Biochemist: The target is the head decoration protein from Pseudomonadota.

Its sequence is: MTVLTQPPGMGDVLKYELNPNFTRESVTLLAGAAYPVGAVLGRITASGKYKLATSGGTDGAQTAAAVLLYAVDATAADASALVVTRGPAIVSKAALVFDATVDDPAKTVTKHGQLTALGIIPRDTA

The starting minibinder is: QSYYSRLAKMSNSELKQALSQAREFLRRMKRRDDKDDDDRRFRKILKEFLKALKKVLKRRLKEAGDDKDSTKWYKELIKIIEKILKD

A model of the two together, with the target as the first chain:
Amino acid sequence: MTVLTQPPGMGDVLKYELNPNFTRESVTLLAGAAYPVGAVLGRITASGKYKLATSGGTDGAQTAAAVLLYAVDATAADASALVVTRGPAIVSKAALVFDATVDDPAKTVTKHGQLTALGIIPRDTA
Amino acid sequence: QSYYSRLAKMSNSELKQALSQAREFLRRMKRRDDKDDDDRRFRKILKEFLKALKKVLKRRLKEAGDDKDSTKWYKELIKIIEKILKD
């Protein structure tokens, strides 16, 4: 069988949101990376730009602040992105994508807790 | 705080729509198993949303002054929210 799998889409990560006018924002992603659907993002305090949320660091992005809804290629330049930055919302745990510094289960649980504090609930069987 | 700030920027029409959506979701949850930990957490988050919405509506009610149609509208929505939060 030669059927190709489709790439991840928004419906794979965002399972429920109360009201997209409330839950979503347009933000700027920091240049230097390609960001996949489901990327867990943090906000850099000094610039207000978003990047993959890190485990550790002090620039503000060490705290998860959003989940990316559509893939964005920011390798060459800053790029606009549509994100869920607050709940009430439910996301699939399996569809979340983390920075390389989030490299063990305890760090992942920390990021889930940070999203939960925004009202974005990561769920195993979304 | 964050919920209040975003809600404070939304129009009355958008606020009423969001209230309607929260009511509908909570109605659907009454028919689901309350043992689901994710449902319990999400219900709590919906109630936090409703508390922030009530705060915005109370502020707009105070700012409406003598406009009786606006005052009646805000009081009606606040009453709906208070009933939901009591349950």

Structural biologist: Every structure and change in binding discussed here is predicted, not measured.

Biochemist: How would L7I with M10Q change the binder's engagement with the target?

Structural biologist: Binder L7, in helix 1, and M10, in the following loop, both rest against target F22. The pair is predicted to weaken engagement greatly. Both new residues still touch F22, and Q10 reaches target N21, but binder Y3 loses F22 and binder R6 changes hydrogen-bond partners. A branch near the backbone or a polar amide may disturb packing around that ring; their effects can't be separated.

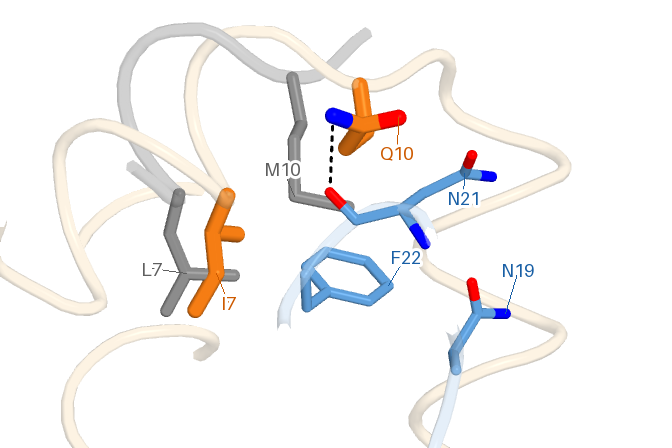
Binder L7I and M10Q near target N19, N21 and F22, with old side chains gray, new ones orange and target residues blue. The close-ups each come from a single predicted structure, whose polar contacts are dashed; some don't hold up in repeat predictions, and the text doesn't count them.

Biochemist: Rank Y3F against the parent sequence, still the starting design: which is predicted to bind more strongly?

Structural biologist: Binder Y3, in helix 1, touches target F22, R86 and G87, and hydrogen-bonds to the backbone of G87 and L118. The two designs look equivalent in the predictions. F3 keeps the packing without the hydrogen bonds, suggesting that the hydroxyl adds little.

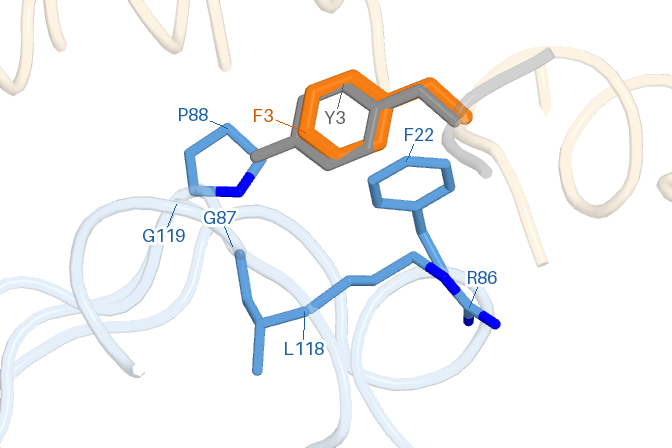
Binder Y3F beside target F22, R86, G87 and L118.

Biochemist: If you tried L7Y, what outcome would you anticipate?

Structural biologist: This replaces only the leucine lying against target F22, and I'd expect a steep decline. The variant has no reliable bound arrangement, so contacts can't explain it. Perhaps tyrosine is too bulky for the space.

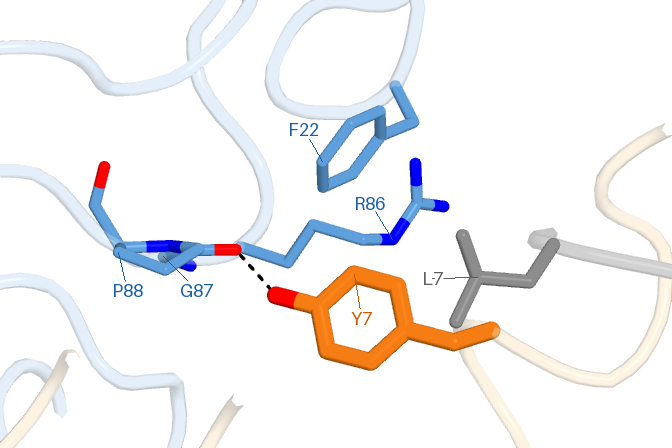
Binder L7Y with target F22, R86, G87 and P88.

Biochemist: Could F25G boost the predicted affinity?

Structural biologist: Binder F25, in helix 2, leans on target Y16. No, predicted binding stays level. Glycine only grazes Y16, and binder A18, A22 and L46 lose contacts around target L18 and N19. Why that costs so little is unclear, but the ring seems dispensable.

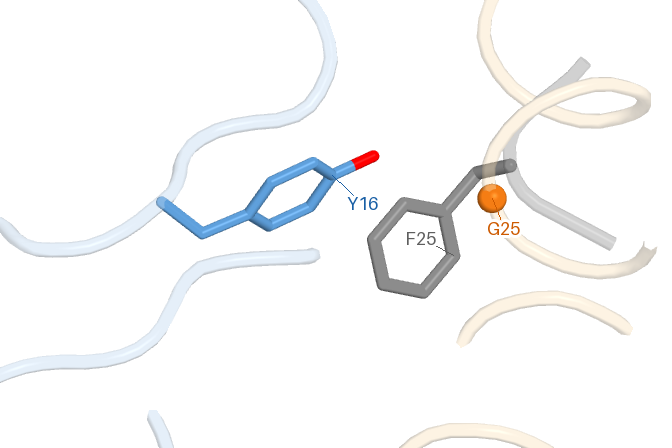
Binder F25G next to target Y16.

Biochemist: Does F42M strengthen the binder's predicted hold?

Structural biologist: Binder F42, in helix 3, sits against target Y16, P88, A89 and I90. Yes, modelled binding strengthens. M42 keeps those partners and adds target I121, so a flexible chain may follow this hydrophobic surface better than a rigid ring. F42M enters the parent sequence.

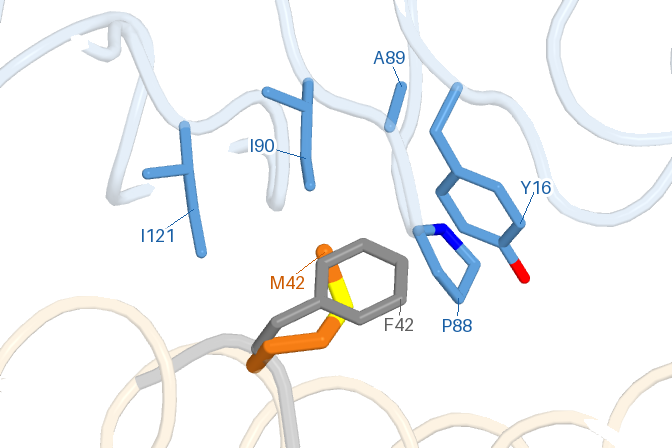
Binder F42M among target Y16, P88, A89, I90 and I121.

Biochemist: How would Q21D change engagement?

Structural biologist: Binder Q21, in helix 2, touches target L18 and hydrogen-bonds to N19. Predicted engagement is unchanged. D21 preserves both interactions, although binder L46 loses target P88. The shorter, charged side chain apparently serves N19 equally well. The parent sequence keeps Q21.

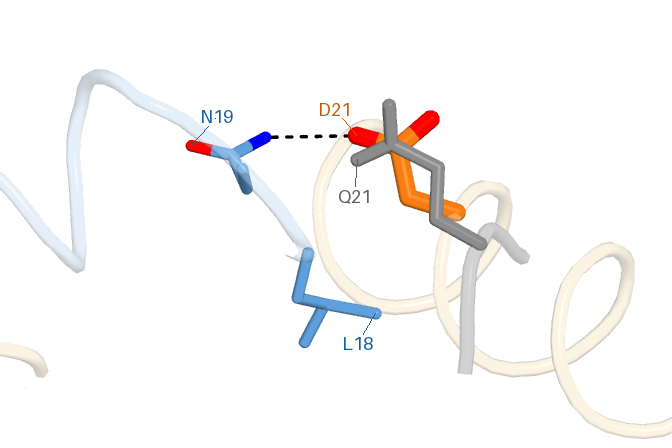
Binder Q21D beside target L18 and N19.

Biochemist: Which is expected to bind more strongly, a variant with Y3F and F25K, or the parent sequence?

Structural biologist: Binder Y3 now touches target F22 and R86 and hydrogen-bonds to the G87 and L118 backbone, while binder F25 meets target Y16. The variant is predicted to be stronger. F3 gives up those bonds and packs against F22, R86 and G87, and K25 still meets Y16. Lysine may lay its hydrocarbon stem on the ring while leaving its charge in water. Y3F alone is neutral in the starting design, but F25K never appears alone, so the credit stays with the pair. Both join the parent sequence.

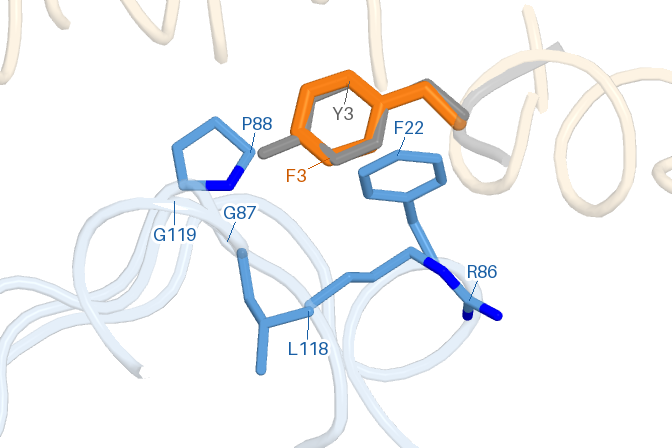
Binder Y3F with target F22, R86, G87 and L118.

Biochemist: What would you anticipate from A18L?

Structural biologist: Binder A18, in helix 2, contacts target N19. I'd expect essentially no change. The leucine also reaches target L18 and F22, but binder A22 loses target L18, so the gain and loss may cancel. Alanine stays.

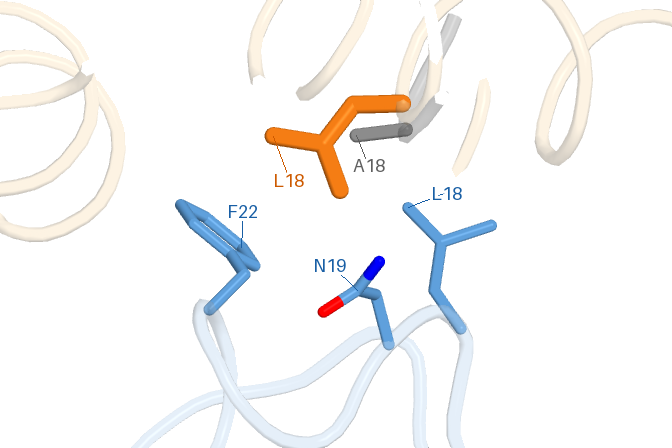
Binder A18L near target L18, N19 and F22.

Biochemist: Could I45T raise the modelled affinity?

Structural biologist: Binder I45, in helix 3, covers target P88, G119 and I121. No, computed binding stays level. The smaller, more polar threonine retains P88 and G119 but lets go of I121, which seems an optional contact for this position. The parent sequence keeps I45.

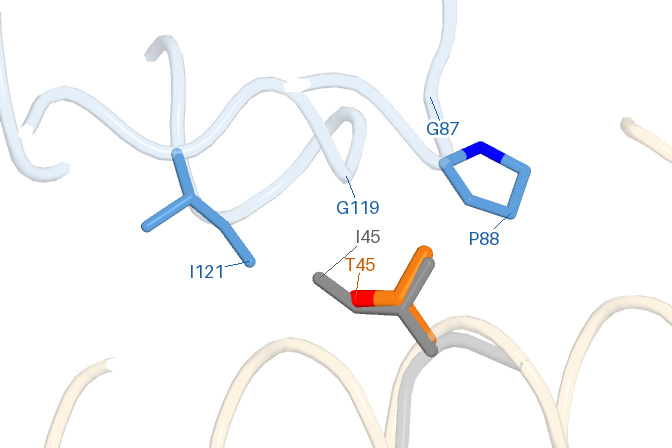
Binder I45T facing target G87, P88, G119 and I121.

Biochemist: Are R6F and I45Y together expected to tighten the hold?

Structural biologist: Binder R6, in helix 1, hydrogen-bonds to the backbone of target N21 and lies against F22 and the similarly charged R86. Binder I45 touches target P88, G119 and I121. No, predicted binding gets much weaker.

F6 keeps the packing but loses the hydrogen bond. Y45 retains G119 and bonds to the backbone of target T116, but leaves P88 and I121. Binder F3 also loses target R86 and G87. The added rings may fit poorly, though either substitution could be responsible.

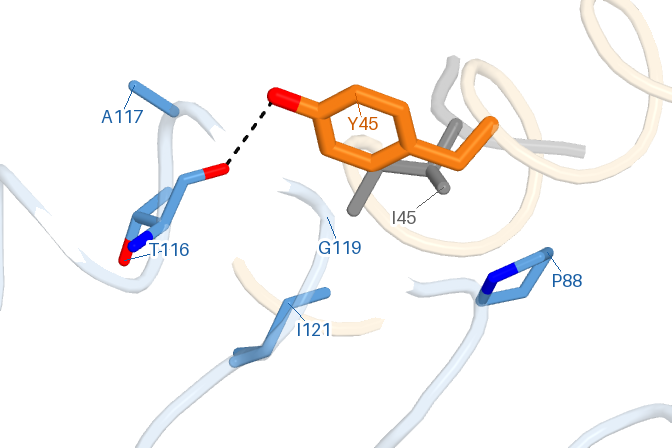
Binder I45Y near target P88, T116, G119 and I121.

Biochemist: How would R6L with M10I affect engagement?

Structural biologist: Both original residues touch target F22, and binder R6 also meets target R86 and the N21 backbone. Modelled engagement weakens sharply. L6 touches only R86, and I10 has no persistent target contact. Uncovering F22 and losing the hydrogen bond are plausible causes, with neither substitution isolated.

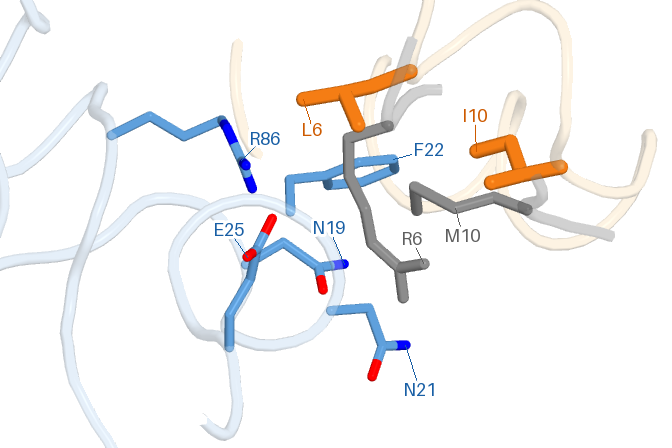
Binder R6L and M10I around target N21, F22 and R86.

Biochemist: How does R6K with L77M rank against the parent sequence?

Structural biologist: Binder R6 engages target N21, F22 and R86, whereas binder L77, in helix 4, makes no lasting target contact. The designs are predicted to be equivalent. M77 also stays out of the interface. K6 keeps F22 and R86 and trades the N21 bond for a salt bridge with target E25, perhaps an even exchange. Neither substitution is kept.

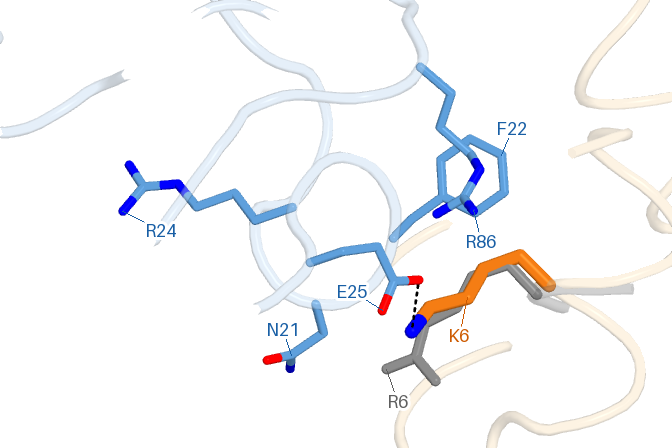
Binder R6K among target N21, F22, E25 and R86.

Biochemist: What outcome would you expect from R6M with I45L?

Structural biologist: These replace the arginine at target N21, F22 and R86 and the isoleucine at target P88, G119 and I121. The prediction is a decline. Both new residues keep their packing partners, but M6 lacks the N21 bond, and binder F3 loses target R86. Losing a polar interaction at position 6 would fit the other variants, though I45L may contribute.

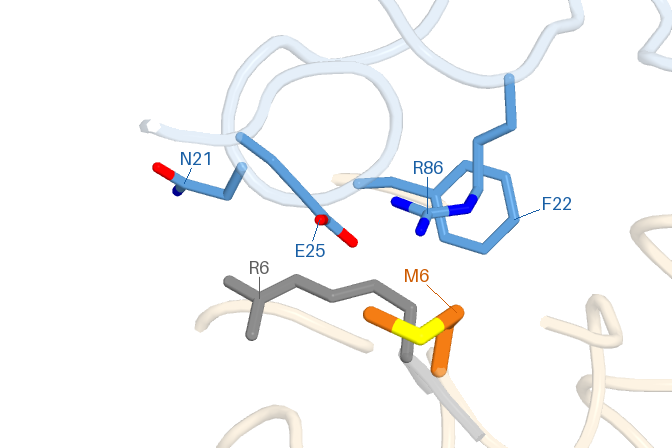
Binder R6M beside target N21, F22, E25 and R86.

Biochemist: Could S2I with R6K boost predicted binding?

Structural biologist: Binder S2, in helix 1, hydrogen-bonds to target R86, and binder R6 bonds to target N21 while touching F22 and R86. No, binding is expected to stay level. I2 exchanges its bond for contact with target L118, and K6 again swaps the N21 bond for a salt bridge to target E25. These trades may balance, and the parent sequence stands.

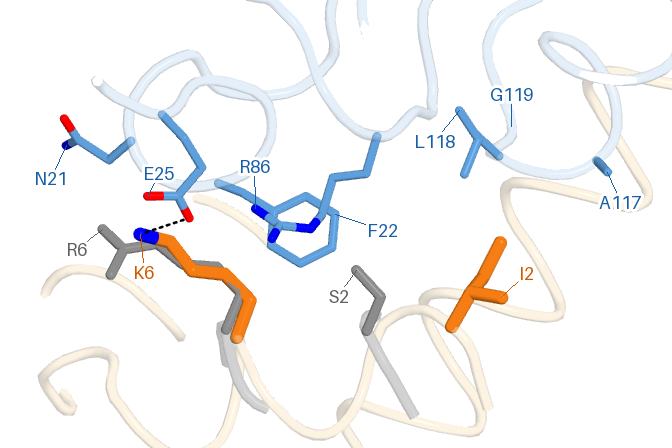
Binder S2I and R6K with target N21, F22, E25, R86 and L118.

Biochemist: Does R41L strengthen the modelled hold?

Structural biologist: Binder R41, in helix 3, rests on target I121. No, predicted binding stays roughly where it is. Leucine keeps I121 and adds target T116, suggesting that a hydrocarbon chain suffices and the extra contact is worth little. R41 remains.

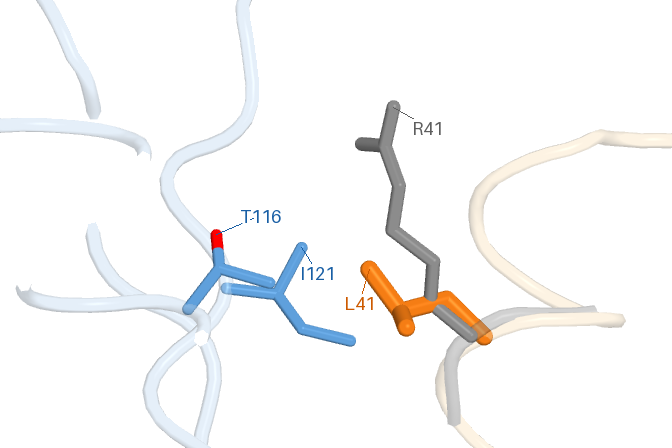
Binder R41L next to target T116 and I121.

Biochemist: How would combining Q21D and R41L change engagement?

Structural biologist: Binder Q21 touches target L18 and N19, hydrogen-bonding to the latter, and binder R41 touches target I121. Computed engagement is unchanged. D21 keeps the bond and L41 adds target T116, while binder A18 and A22 lose target N19 and L18, respectively. These individually neutral substitutions seem to offer nothing more together, and neither is carried forward.

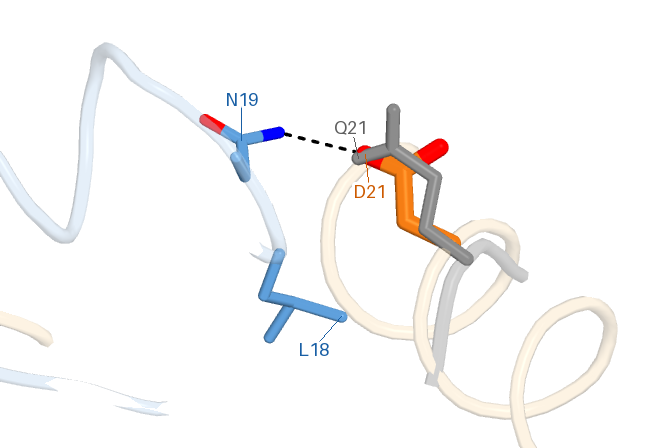
Binder Q21D near target L18 and N19.

Biochemist: Which design comes out best overall?

Structural biologist: The one carrying Y3F, F25K and F42M. It is predicted to bind far better than the starting design, and its interface is modelled with confidence.

Its sequence is: QSFYSRLAKMSNSELKQALSQAREKLRRMKRRDDKDDDDRRMRKILKEFLKALKKVLKRRLKEAGDDKDSTKWYKELIKIIEKILKD

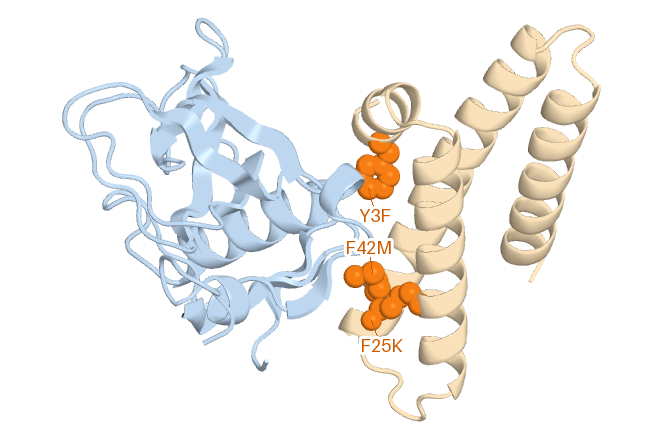
The whole final complex, with the target pale blue, the binder pale orange and the side chains from Y3F, F25K and F42M as orange spheres.

Biochemist: What does this target want from a binder?

Structural biologist: The predictions favor close, mostly nonpolar packing in two areas. Around target F22 sit binder F3, R6, L7, M10 and F49. Keep leucine at 7 and, on evidence from paired substitutions, methionine at 10. The ring at 3 needs no hydroxyl. Position 6 appears to prefer arginine or lysine, which can both pack and make a polar interaction, despite nearby target R86. F49 is never varied, so its role rests on contacts alone.

Across target Y16, P88, I90 and I121, the predictions favor methionine over phenylalanine at binder position 42, isoleucine or threonine at 45, and lysine at 25 when paired with F3. Nearby, binder position 21 can bond to target N19 with either glutamine or aspartate.

They disfavor tyrosine at binder position 7, L7I with M10Q, and hydrophobic replacements of R6 paired with changes at 10 or 45. Adding hydrophobic contacts at 2, 18 or 41 brings no predicted gain, so fit seems to matter more than simply touching more of the target.